The target is a DUF2508 domain-containing protein from Eubacteriales.

Target sequence: MEISLNKALNNVVKTSEAKALASERVILLKEIEKVKGELQKAYKNFDYVNDSLMVDYYTYQIKAYETMFEFLIKKAKTMGINEL

Starting nanobody, numbered sequentially rather than by an antibody scheme: EVQVVESGGGLVQPGGSLRLSCAASGFTDSFSATAMAWYRQAPGNQHERVAIITLFLLEYYRDSVKGRFTISRDNAKNTGYLQMNSLKSEDTAVYYCATSSDPAALLGRKGLYWGQGTQVTVSS

The structures and binding effects below are a prediction model's presumably sensible guesses, and none was measured.

## Step 1: I52W

The nanobody's I52, in CDR2, rested against target Y43. Mutating it to tryptophan reduced predicted binding, so the starting design remained the template. No reliable pose emerged, perhaps because the indole was too bulky to fit beside Y43.

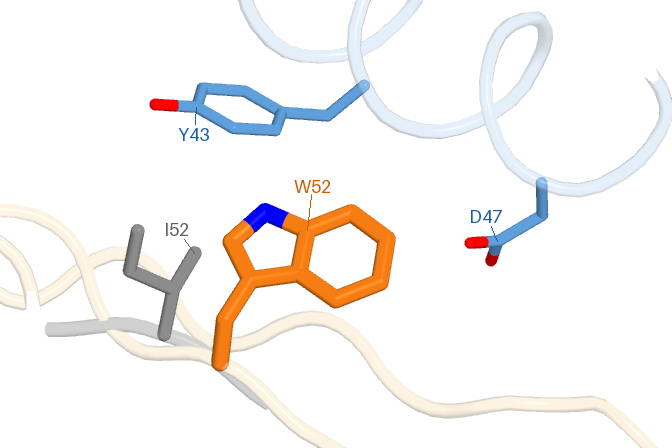
I52W near target Y43 and D47, with the old side chain in gray, the new one in orange and target residues in blue. Dashes in these pictures mark polar contacts in a single prediction; the discussion ignores those that don't recur across predictions.

## Step 2: S101K, A104V, G108R

In CDR3, S101 had no stable contact, A104 grazed target T59 and K63, and G108 grazed target F46. The combination was computed to be favorable and became the template. V104 packed against target T59 and R108 formed a salt bridge with target D56, while K101 found no partner. The added packing and charge pairing are plausible reasons, though neither was tested alone.

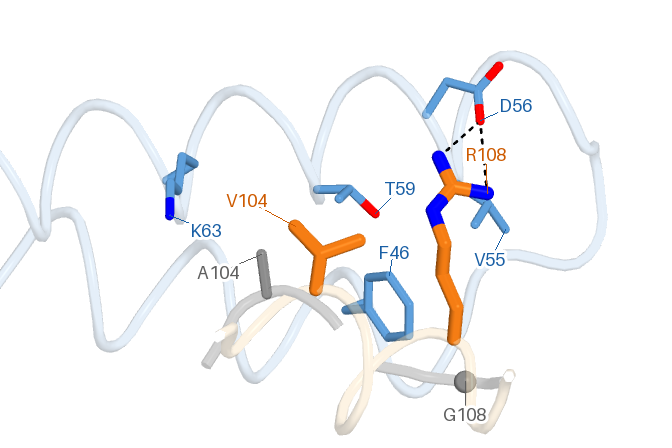
G108R and A104V with target F46, D56, T59 and K63.

## Step 3: I52Y, R108L

These mutations replaced the isoleucine against target Y43 and the arginine paired with target D56. Predicted binding was reduced. Y52 packed against and hydrogen-bonded to Y43, and L108 lay against target F46, but these contacts may not have repaid the lost salt bridge.

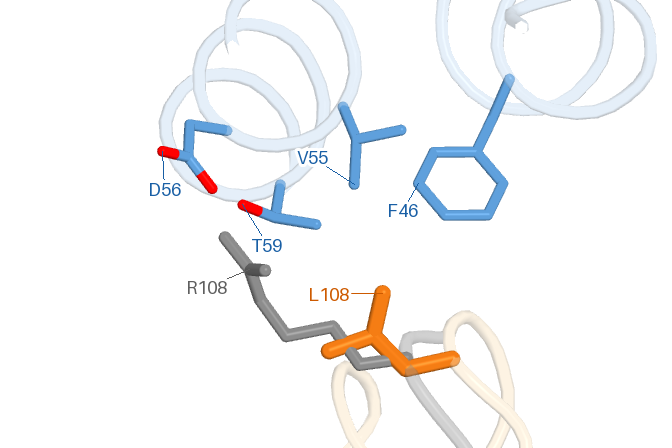
R108L with target F46, V55, D56 and T59.

## Step 4: L58Y, Y60L

In CDR2, L58 touched target K36 and F69, and Y60 covered target L39, Q40 and Y43. Swapping the two residue types was computed to be strongly unfavorable. The nanobody could not be placed reliably, so contacts offered no explanation.

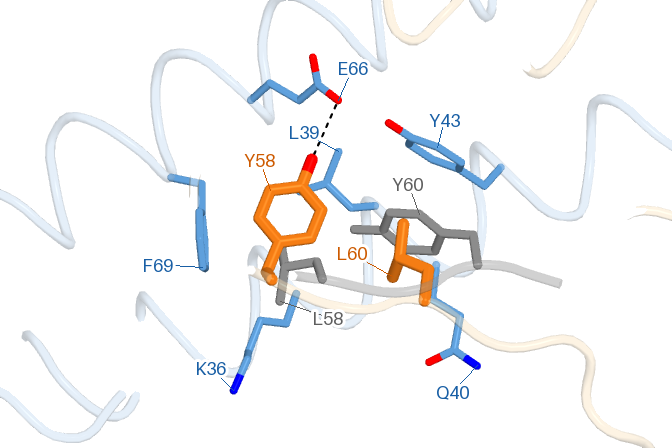
L58Y and Y60L with target K36, L39, Q40, Y43 and F69.

## Step 5: T54V, L58K, P103R

T54 and P103 both brushed target Y43 and E66, while L58 sat against target K36 and F69. Predicted binding was sharply reduced, with no trustworthy pose. A lysine next to K36 may have been repelled, although either other mutation could have contributed.

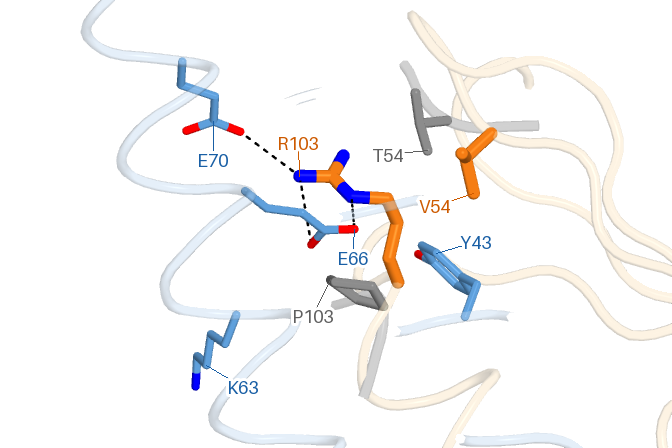
P103R and T54V with target Y43, K63, E66 and E70.

## Step 6: Y61R, P103I

Y61 in CDR2 made no lasting contact, and P103 only skimmed target Y43 and E66. This pair left predicted binding essentially unchanged and was not kept. R61 had no partner either, and I103 packed against target K63. Elsewhere, the nanobody's R62 and L107 gained packing against target D47 and T59, respectively, without evident benefit.

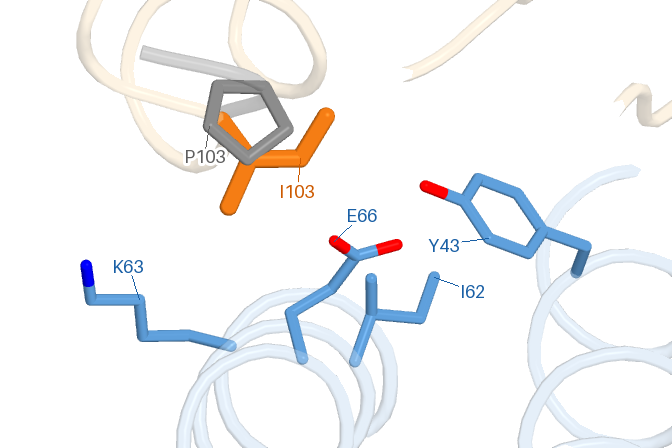
P103I with target Y43, I62, K63 and E66.

## Step 7: F56G

The ring of F56 in CDR2 lay against target F69 and E70. Removing it was computed to be unfavorable. Glycine scarcely reached F69, suggesting that the ring had buried useful surface, though a more flexible loop could also have mattered.

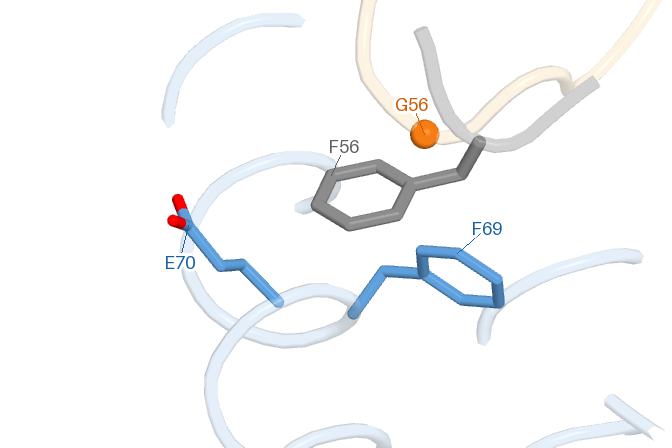
F56G with target F69 and E70.

## Step 8: E59D, R108H

E59 in CDR2 lightly touched target Q40, and R108 held the salt bridge to target D56. Predicted binding was about the same, and the template stood. D59 made a backbone hydrogen bond to Q40, while H108 packed against target F46 and T59 and hydrogen-bonded to the latter. These contacts may have offset the missing charge pair.

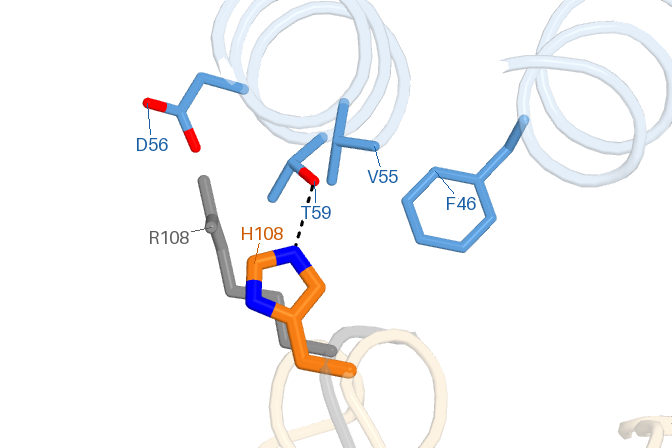
R108H with target F46, V55, D56 and T59.

## Step 9: Y60F, P103S

Y60 lay across target L39, Q40 and Y43, and P103 made glancing contact with target Y43 and E66. Together the mutations improved predicted binding, and both entered the template. F60 kept the same packing partners, S103 hydrogen-bonded to Y43 and E66, and the nanobody's R108 gained a hydrogen bond to target T59. Serine's hydroxyl plausibly satisfied polar groups that proline could not.

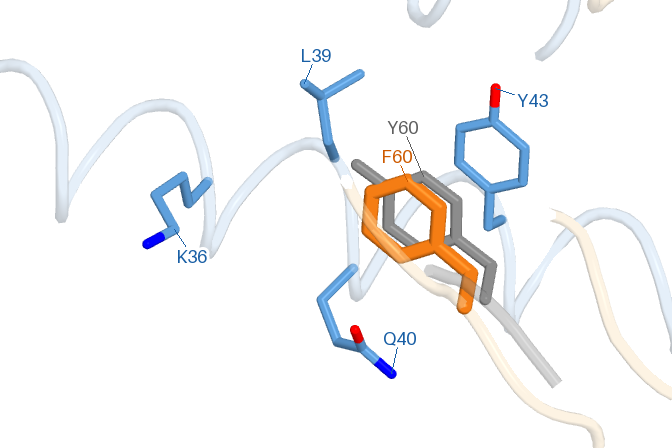
Y60F with target K36, L39, Q40 and Y43.

## Step 10: F60W

F60 spanned target L39, Q40 and Y43. Enlarging it to tryptophan reduced predicted binding. W60 retained only Y43, and the nanobody's I52 lost its packing there. Hydrogen bonds from framework D63 to target Y48 and from R108 to target T59 also disappeared. The larger ring seemed to disturb the fit, despite new contacts from its neighbors L58 and E59.

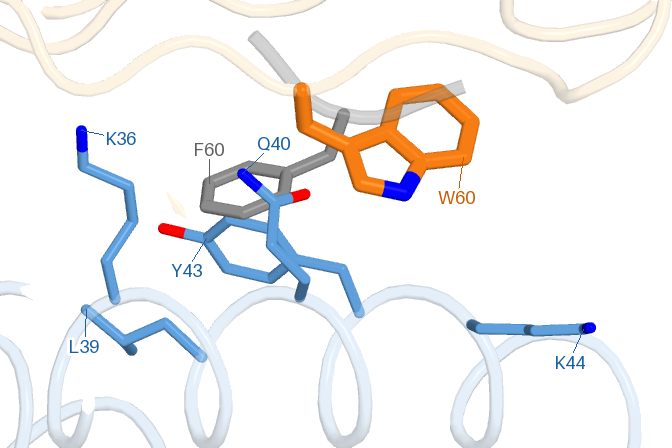
F60W with target L39, Q40, Y43 and K44.

## Step 11: I52E, L58Y, R108Y

In the template, I52 met target Y43, L58 met target K36 and F69, and R108 bonded to target D56 and T59. The triple mutation was computed to be highly unfavorable and gave no dependable pose. Putting a charge at a hydrophobic contact, enlarging L58 and removing a salt bridge could each have hurt.

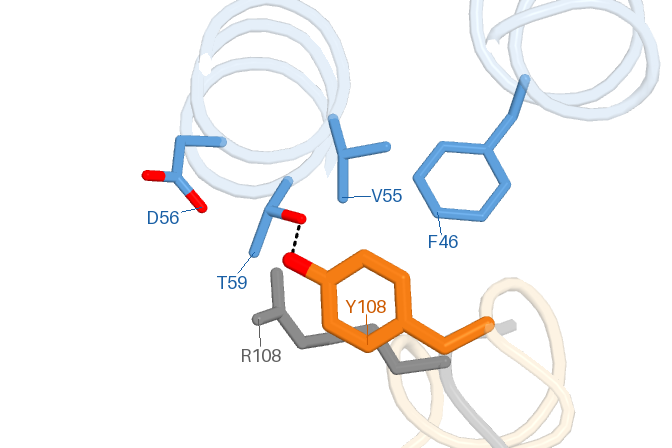
R108Y with target F46, V55, D56 and T59.

## Step 12: L58I, D102Y

L58 packed against target K36 and F69, and D102 in CDR3 formed a salt bridge with target K63. With both mutated, predicted binding was reduced. I58 kept the same partners, whereas Y102 had no stable contact, making the lost salt bridge the likelier cause. New contacts from E59 to target Q40 and from V104 to target I62 did not compensate.

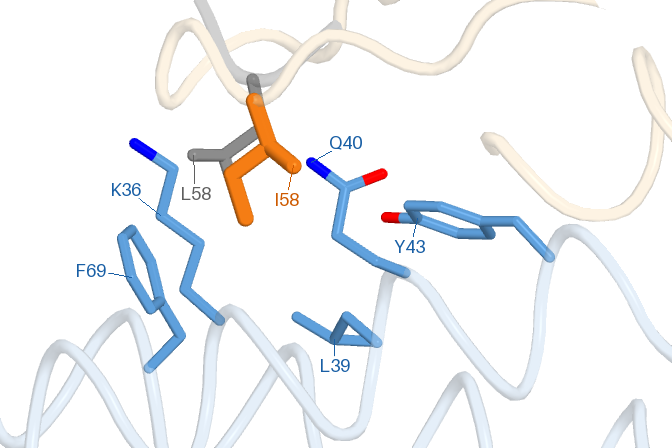
L58I with target K36, L39, Y43 and F69.

## Step 13: D102Q, L107Y

D102 paired with target K63, while L107, also in CDR3, nestled against target Y43 and F46. Predicted binding was greatly reduced, and the pose was too uncertain to interpret. The lost charge and the bulkier residue at 107 were both possible causes.

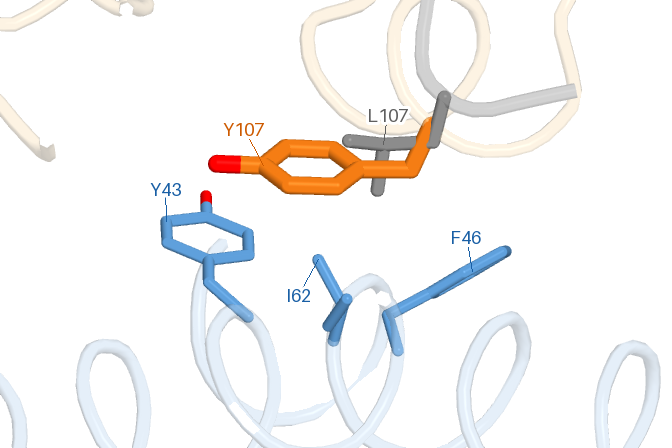
L107Y with target Y43, F46 and I62.

## Step 14: L57Y, L107Y

Here the mutation of L107, against target Y43 and F46, came with one at L57, a CDR2 residue without a regular partner. The pair was computed to be strongly unfavorable. Y57 made no stable contact, while Y107 touched target Y43, F46 and I62 and hydrogen-bonded to Y43. However, the nanobody's D63 and S103 lost their hydrogen bonds to target Y48 and E66. Taken with step 13, this suggested that tyrosine at 107 distorted the fit, although it was never tested alone.

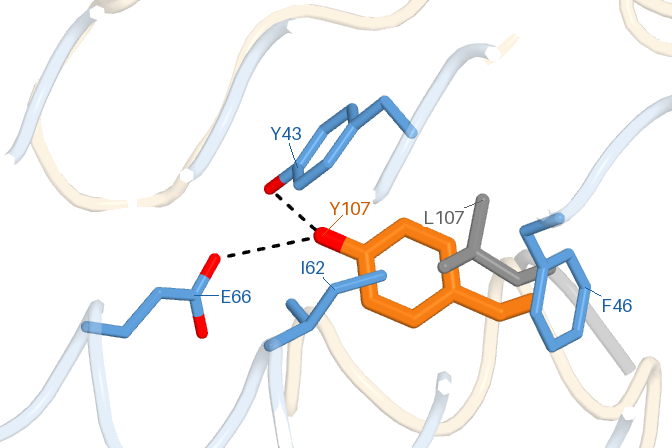
L107Y with target Y43, F46, I62 and E66.

## Step 15: F60Y

This mutation restored the hydroxyl on the ring covering target L39, Q40 and Y43. Predicted binding was effectively unchanged, and the template kept F60. Y60 had the same partners, and the nanobody's D63 added packing against target Y48. Since the two rings were about equivalent, the gain in step 9 probably came from P103S.

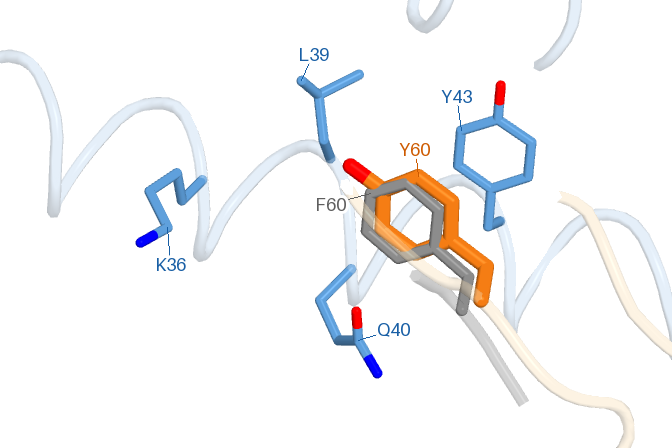
F60Y with target K36, L39, Q40 and Y43.

## Step 16: F60Y, S103K, L107D

F60 covered target L39, Q40 and Y43, S103 hydrogen-bonded to target Y43 and E66, and L107 leaned on target Y43 and F46. This set reduced predicted binding, and the pose shifted. Y60 kept its partners, but D107 only grazed target T59, and V104 and R108 lost their hold on the target. New salt bridges from K103 to target E70 and from R109 to target D56 apparently could not replace the earlier CDR3 contacts.

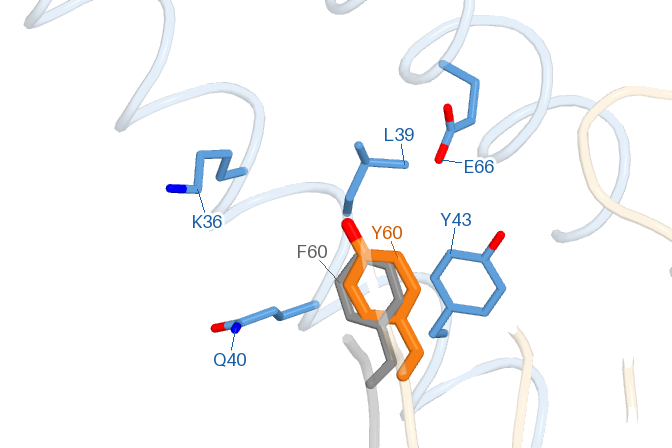
F60Y with target L39, Q40, Y43 and E66.

## Step 17: F60M, S103F

These mutations replaced the ring over target L39, Q40 and Y43 and the serine bonded to target Y43 and E66. The computed effect was very unfavorable. M60 kept the ring's partners, F103 packed against target I62, and framework R49 gained contacts with Y43. Losing serine's hydrogen bonds and the rigid ring may both have mattered, but the contacts did not explain so large a drop.

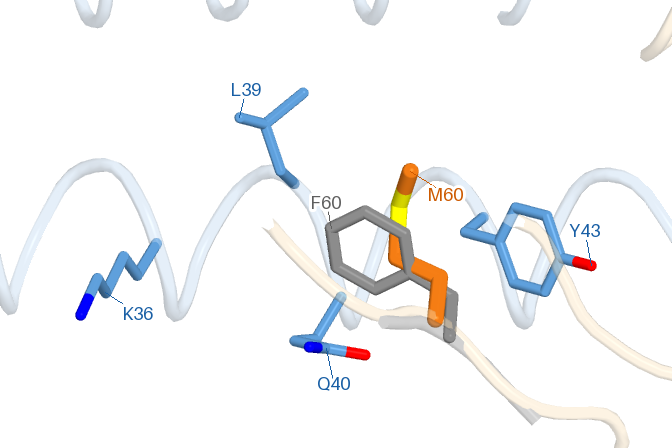
F60M with target K36, L39, Q40 and Y43.

## Step 18: R109Q

R109 in CDR3 had no persistent contact with the target. Glutamine there improved predicted binding and was kept. Q109 had no partner either, but its neighbor R108 gained packing against target T59. The effect was presumably indirect, perhaps because removing an adjacent positive charge let R108 settle.

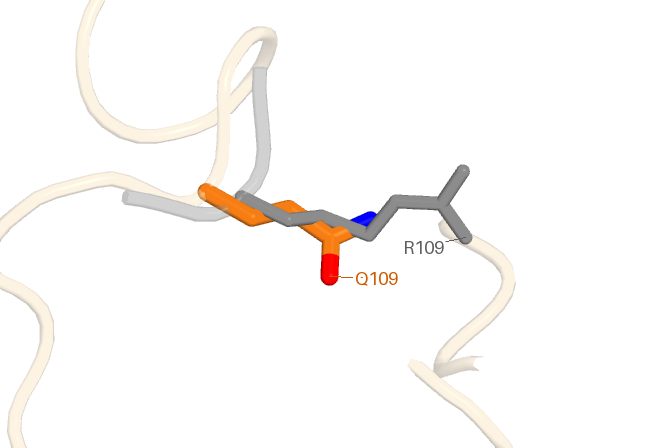
R109Q, with no target residue near enough to draw.

## The resulting design

The best design came from step 18 and carried Y60F, S101K, P103S, A104V, G108R and R109Q. Its predicted binding was greatly improved over the start, with moderate confidence in the modelled interface.

Final sequence: EVQVVESGGGLVQPGGSLRLSCAASGFTDSFSATAMAWYRQAPGNQHERVAIITLFLLEFYRDSVKGRFTISRDNAKNTGYLQMNSLKSEDTAVYYCATSKDSVALLRQKGLYWGQGTQVTVSS

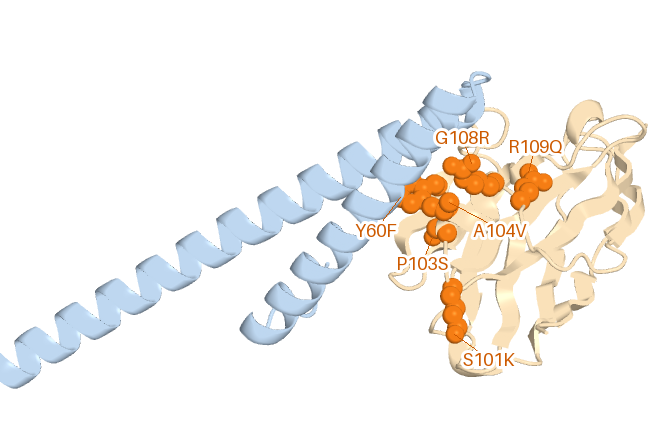
The final complex, with the target in pale blue, the nanobody in pale orange and mutated side chains as orange spheres.

On this helical target, the predictions favor hydrophobic packing around target Y43, using an aliphatic residue at nanobody position 52, phenylalanine or tyrosine at 60 and leucine at 107. The nanobody's F56 and L58 extend that surface to target F69. In CDR3, they favor a small hydrogen-bonding residue at 103 facing target E66, valine at 104 against target T59, and glutamine over arginine at 109.

Around this core, the predictions favor complementary charges: framework R49 and R62 with target D47, D63 with target K44, D102 with target K63, and R108 with target D56, although histidine at 108 was tolerated alongside E59D. They argue against tryptophan at 52 or 60 and against removing the ring at 56. Less certainly, because these came with other mutations, they also disfavor tyrosine or lysine at 58, losing the acid at 102, and tyrosine or aspartate at 107.